The target is Si:ch211-114l13.9, from Cyprininae.

Target sequence: MATTEIAILDALKELLEKELKDFKWHLSNGGTQYSSIPRGTLESADRHDTVTIMVQQYRSSDAGKIAVRVLRKIDQNELADQLKIKLQEALEKGSRQCL

Starting minibinder: SDADRARYDEIDRTNERMLDAIEAARSRRARRRARRRFFRYLRGQLRFLAPRLEPRSRTPENRARYARALENLASGQLTKSDISFLDLLVFRLR

All structures and binding effects here are computed predictions, and none has been tested at the bench.

Round 1. What happens to binding if the binder takes on the mutations E16->Y and L88->Y?

Prediction: Binding decreases sharply, so the starting design remains the current lead. The binder's E16, in helix 1, forms a salt bridge with target R72, while its L88, in helix 4, nestles against target S61, D62, K65 and L99. The variant cannot be placed reliably on the target. Lost charge at one site and extra bulk at the other are both plausible causes.

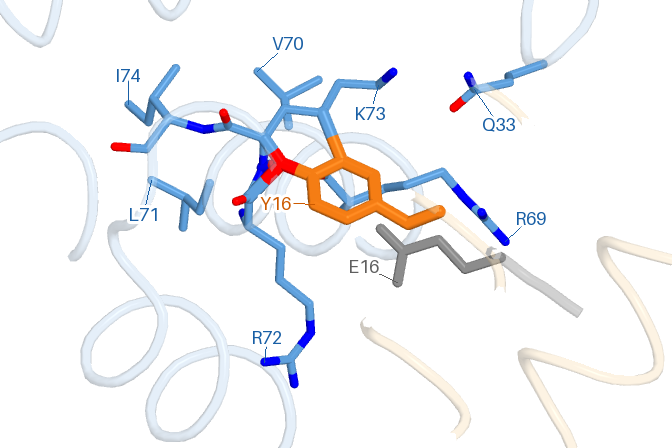
E16->Y near target Q33, R69, R72 and K73, with the old side chain gray, the new one orange and target residues blue. Each close-up shows one of several predicted models, with close polar atoms joined by dashes; only those that persist from model to model count as bonds in the text.

Round 2. How do A3->E, D9->E and F91->V alter the way the binder recognises the target?

Prediction: Recognition worsens greatly, with no dependable bound arrangement. In binder helix 1, A3 has no lasting contact and D9 pairs with target K84. In helix 4, F91 lays its ring against target K65, V68, K84 and L87. Valine may be too short to cover that patch, though this round cannot separate the three mutations.

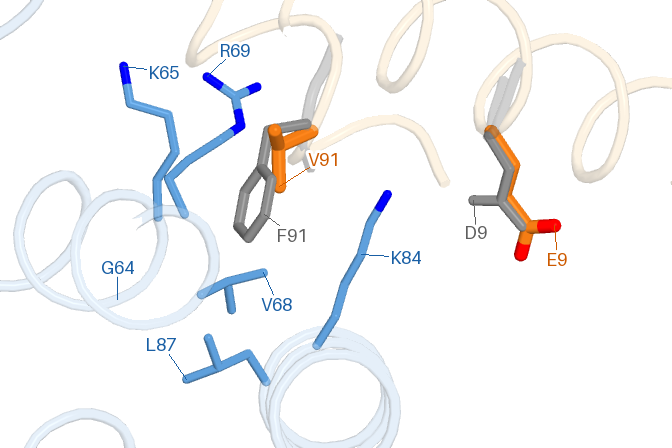
F91->V and D9->E, overlaid on the earlier design's pose, near target K65, V68, K84 and L87.

Round 3. Would the E23->D variant be a stronger or a weaker candidate for binding?

Prediction: Neither; it seems equivalent and is not kept. Binder E23, in helix 1, hydrogen bonds to the backbone of target G31, whereas the shorter aspartate bonds to target T32 and Q33. Losses elsewhere, including the salt bridge from binder R13 to target D81, may offset the gain.

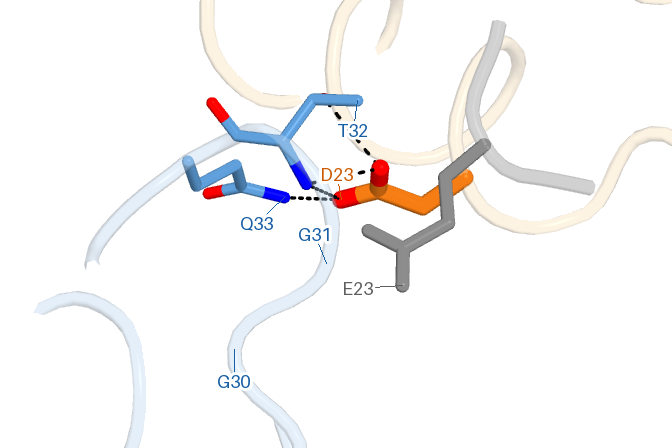
E23->D beside target G30, G31, T32 and Q33.

Round 4. Is the F91->D variant worth synthesizing for tighter binding?

Prediction: No, it probably binds far worse. Aspartate puts a small, charged group where the binder's ring met target V68, L87 and the lysines K65 and K84. No trustworthy complex emerges, but the result suggests that this patch needs nonpolar cover despite the positive charges around it.

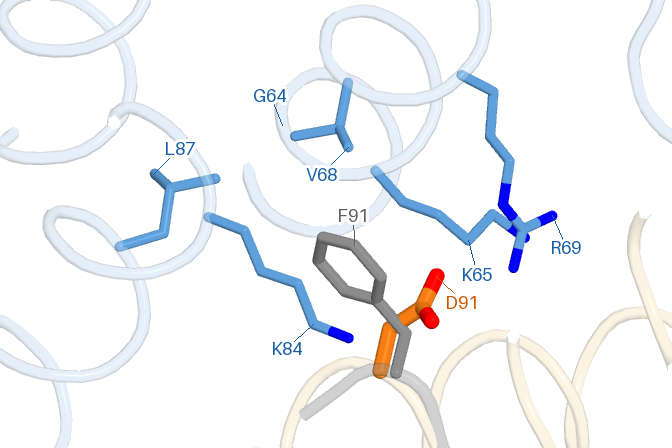
F91->D, overlaid on the earlier design's pose, among target K65, V68, K84 and L87.

Round 5. Suppose R94->H is introduced. What happens to binding?

Prediction: Binding decreases, and the starting design still leads. R94, at the tip of the binder's tail, rests against target Q88 and forms a salt bridge with target E92. Histidine is shorter and mostly uncharged, so it probably cannot do the same job, although the variant's placement is uncertain.

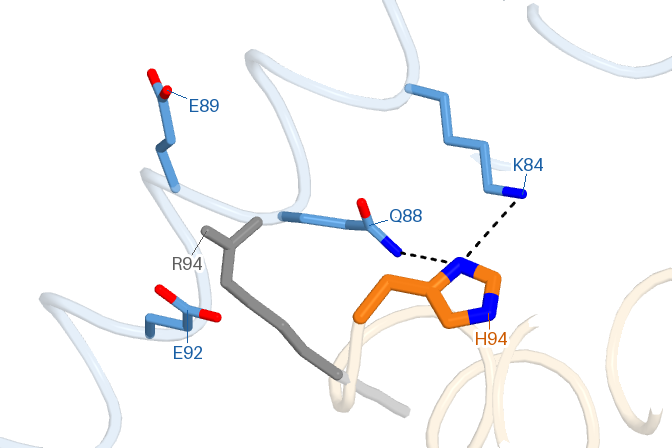
R94->H near target Q88, E89 and E92.

Round 6. How does recognition change with N62->E, R65->W and R92->F?

Prediction: Recognition improves, and this variant becomes the current lead. In binder helix 3, N62 touched target L99 and R65 sat near the like-charged target R59; neither replacement makes a steady contact. In helix 4, R92 lay against target L91, C98 and L99, while F92 settles against S61, L87, Q88 and L91. An aromatic ring suits those leucines, and removing a repulsion could also help, but no single mutation can claim the gain.

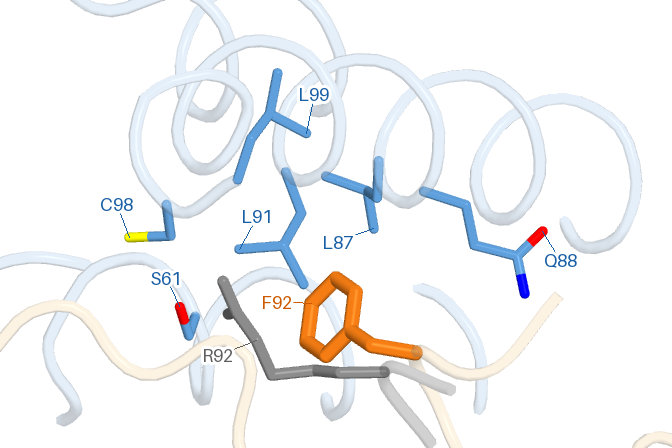
R92->F among target S61, L87, Q88, L91, C98 and L99.

Round 7. Do D9->A, L19->S and R94->M make a stronger or a weaker candidate?

Prediction: Much weaker, it seems, so the current lead stays. Alanine removes the charge that paired with target K84. Serine shrinks the helix 1 leucine that leaned on target Q33, and methionine takes away a positive charge beside target E92. With no credible model of the new complex, any of these could be responsible.

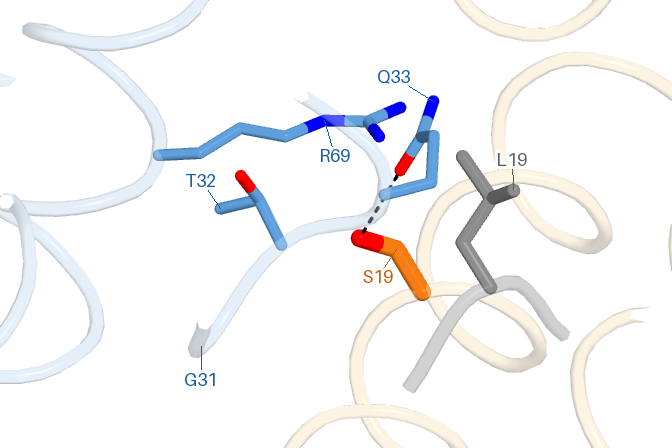
L19->S near target G31, T32, Q33 and R69.

Round 8. If the goal is tighter binding, is a variant with K80->S, L88->Y and F91->V worth making?

Prediction: No, it probably binds much worse, and its position on the target is unresolved. All three sites are in binder helix 4. K80 only grazes target T32, but L88 sits against target S61, D62 and K65, and F91 covers the patch around target V68. Enlarging one of these two side chains while shrinking the other plausibly spoils the fit.

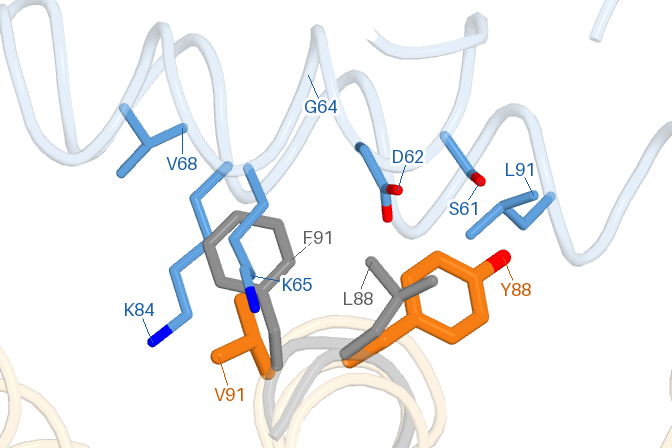
F91->V and L88->Y near target S61, D62, K65, V68 and K84.

Round 9. What happens to binding when F91->Y, L93->T and R94->D go in together?

Prediction: Binding decreases steeply, and the new contacts cannot be read with confidence. Tyrosine keeps the ring but brings a hydroxyl to a site lined by target V68 and L87. Binder L93, in the tail, bonds to target Q88 through its backbone, which threonine could in principle retain. Aspartate at 94 might repel target E92. Their separate effects are unknown.

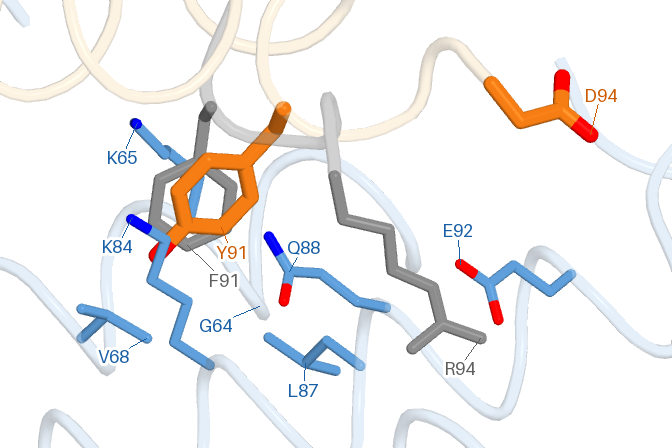
F91->Y and R94->D near target V68, K84, L87, Q88 and E92.

Round 10. How do L19->N and R94->H affect recognition of the target?

Prediction: Recognition worsens markedly, leaving no well-defined complex. In the current lead, binder L19 touches target Q33 and binder R94 lies along target Q88 and E92. Histidine was already unfavourable alone in the starting design, and a polar asparagine in place of leucine may add to the cost.

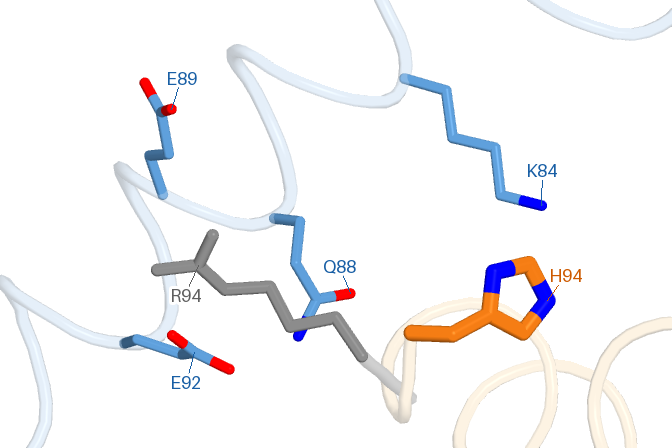
R94->H beside target K84, Q88 and E92.

Round 11. Would E23->D make the current lead a stronger or a weaker candidate?

Prediction: Stronger, it seems, and the mutation is carried forward. The binder again trades a hydrogen bond to the backbone of target G31 for bonds to target T32 and Q33, while staying against G31. This time the losses elsewhere seen in round 3 do not accompany it, which may explain why the same mutation fares differently in a different background.

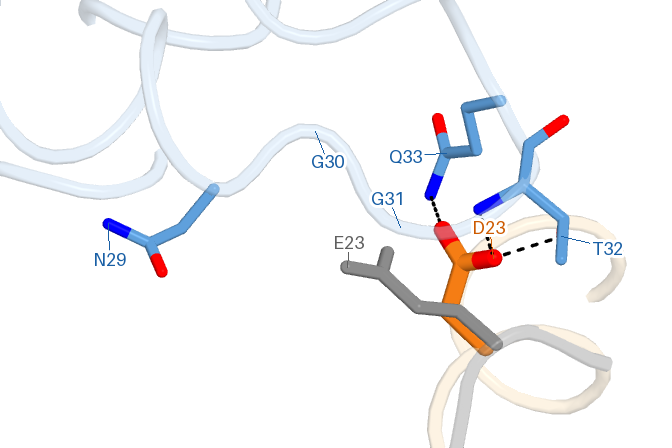
E23->D beside target N29, G30, G31, T32 and Q33.

Round 12. Is the variant with S57->A and F91->V worth synthesizing for a tighter grip?

Prediction: No, it probably binds far worse. S57, in a binder loop, has no persistent target contact in the current lead. Suspicion therefore falls on the loss of the ring against target K65, V68, K84 and L87, though there is no reliable structure to confirm it.

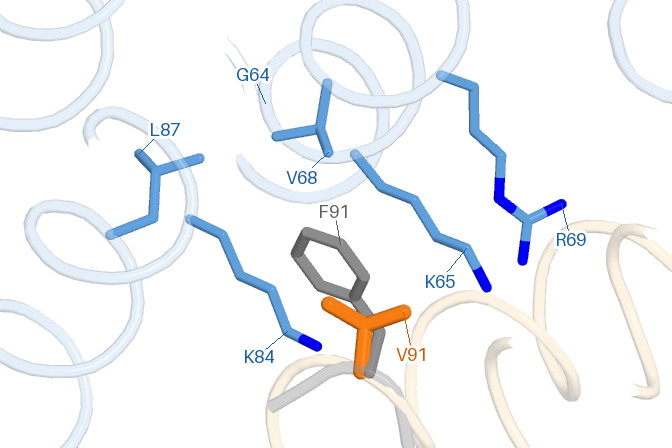
F91->V among target K65, V68, K84 and L87.

Round 13. Suppose L19->W is paired with F91->V. What happens to binding?

Prediction: Binding decreases greatly, and the binder finds no convincing seat. Tryptophan adds considerable bulk beside target Q33, but its effect cannot be separated from that of the valine. Every variant carrying F91->V has fared badly, whatever came with it, which points to the missing ring as a shared cause.

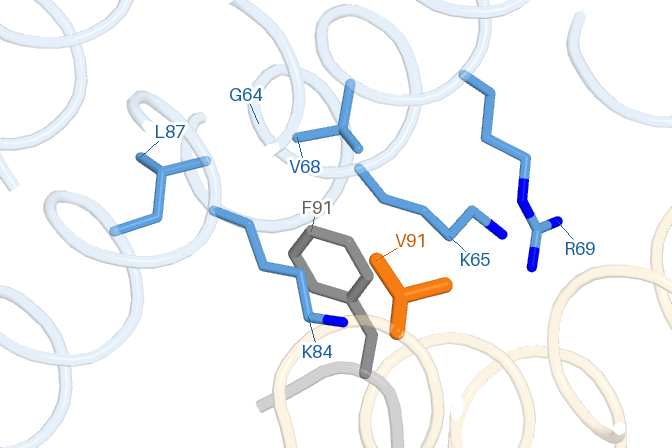
F91->V near target G64, K65, V68 and L87.

Round 14. How do L19->I and R94->I change the way the binder recognises the target?

Prediction: Recognition worsens a great deal, and neither mutation is kept. Binder I19 still touches target Q33, though the neighbouring binder D20 loses its hydrogen bond to that residue. Binder I94 only brushes target Q88 and E92, and the salt bridge is gone. The lost polar interactions seem to outweigh new contacts from binder F85 and L89 to target L99.

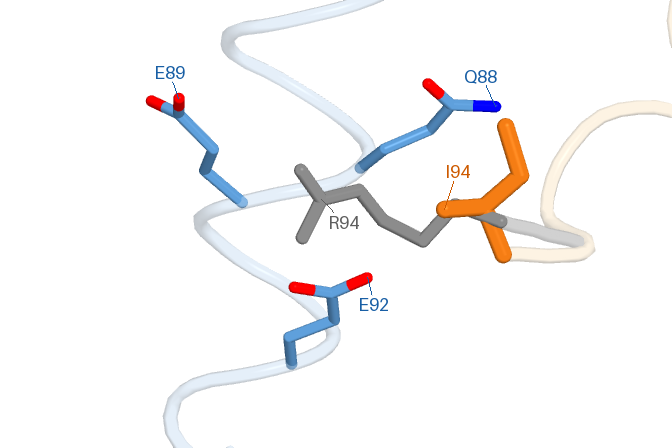
R94->I near target Q88, E89 and E92.

Round 15. Would a variant with D9->E and W65->R be a stronger or a weaker candidate?

Prediction: Stronger, it seems, and it becomes the current lead. Binder E9 keeps the salt bridge to target K84 with a longer reach. Binder position 65 returns to arginine and still has no steady contact, while binder L88 and L89 both gain contact with target L99. Which mutation helps is unclear, but the result suggests that W65 was dispensable and that D9->E was not the main problem in round 2.

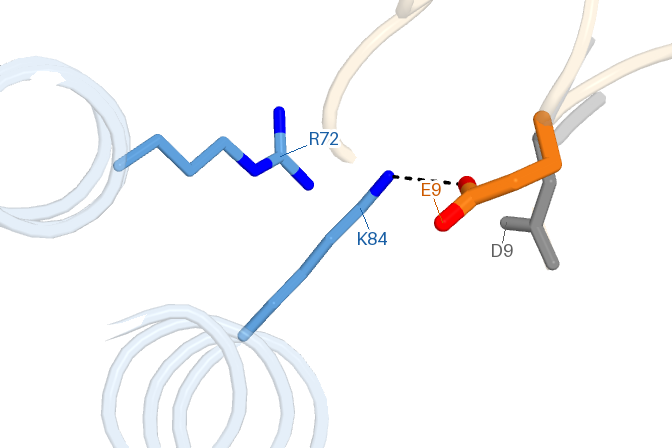
D9->E near target R72 and K84.

Round 16. Is F39->R worth making if the aim is tighter binding?

Prediction: No, it probably binds worse, so F39 stays. Neither side chain at this site in binder helix 2 holds a contact with the target. Salt bridges shift in helix 1, however: binder E16 swaps target R72 for K65 and R69, and binder D12 loses target R69. The new charge may disturb the binder's own packing, but the contacts offer no direct explanation.

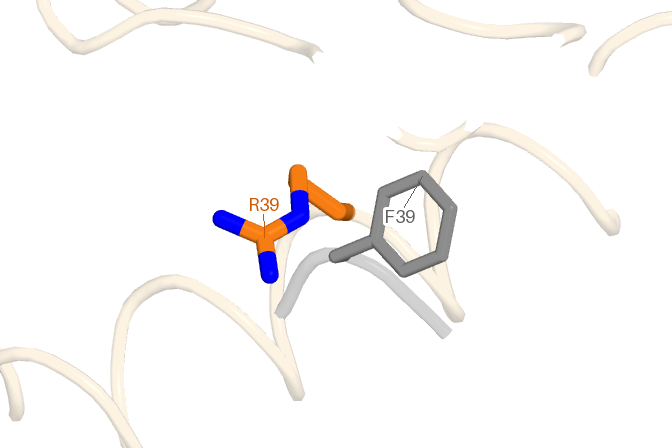
F39->R, with no target residue close enough to be drawn.

Round 17. What happens to binding with S57->T?

Prediction: Binding stays about the same, and the current lead is retained. The binder's loop serine only skims target Q97, and threonine makes no lasting contact. A conservative swap at the edge of the interface appears to matter little.

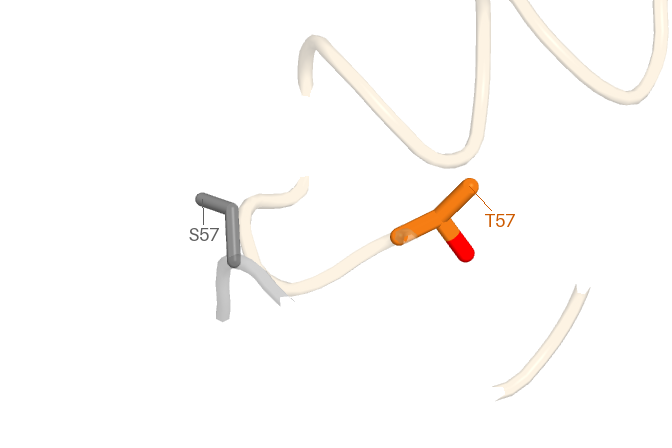
S57->T, with the old binder overlaid on the new pose and no target residue close enough to be drawn.

Round 18. How do S57->I and F91->L alter recognition?

Prediction: Recognition worsens severely, and the variant is set aside. Binder I57 makes no steady contact, where serine had very little to lose. Binder L91 still reaches target K65 and K84 but gives up V68, L87 and the backbone hydrogen bond to Q88. Nearby, binder D87 loses its salt bridge to target K65, and binder L88 parts from target D62 and L99. New contacts elsewhere, such as binder E16 pairing with target R69, do not appear to compensate. Being hydrophobic seems insufficient at position 91, where the size and shape of the ring probably matter too.

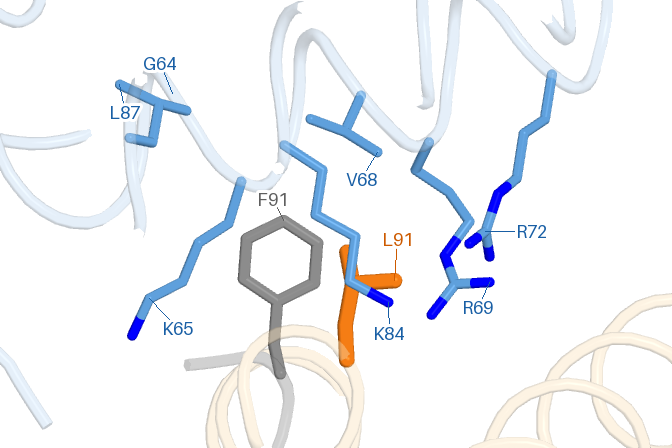
F91->L among target K65, V68, K84 and L87.

The best design overall is the one from round 15. It differs from the start by D9->E, E23->D, N62->E and R92->F, and is predicted to bind far better.

Final minibinder: SDADRARYEEIDRTNERMLDAIDAARSRRARRRARRRFFRYLRGQLRFLAPRLEPRSRTPEERARYARALENLASGQLTKSDISFLDLLVFFLR

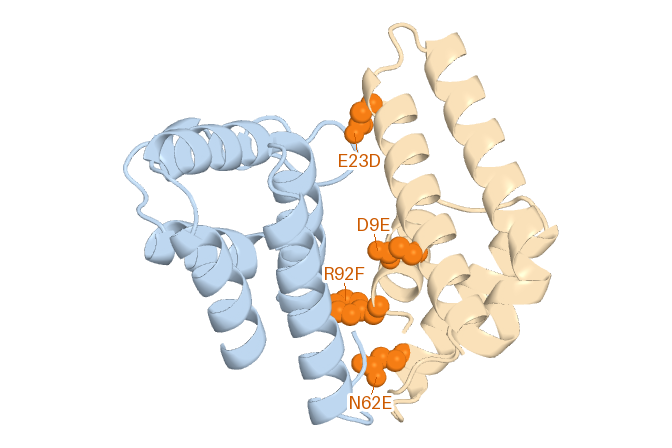
The whole final complex, with the target pale blue, the binder pale orange and the side chains that differ from the start as orange spheres.

So what does this target want from a binder? The predictions favour a hydrophobic face on helix 4, centred on a phenylalanine at 91 that covers target K65, V68, K84 and L87. Binder L88, L89 and F92 extend that face toward target S61, L91 and L99, although F92 arrived alongside other mutations. Charges flank it: binder D87 pairs with target K65 and R69, and a long, positive arginine at 94 reaches target E92.

On helix 1, the favoured design presents an acidic stripe, with binder E9, D12, E16 and D20 meeting the target's basic R69, R72, K73 and K84. Binder L19 rests against target Q33, and a short aspartate at 23 hydrogen bonds to the target loop at T32 and Q33, with a benefit that depends on the rest of the sequence.

The predictions argue most strongly against replacing binder F91, since every variant that did so fared far worse. They also disfavour giving up R94 or putting arginine at 39, even though that site lies off the interface. Tyrosine at 16 or 88 and replacements for L19 appeared only in unsuccessful combinations, so they call for caution, though their individual costs are unknown.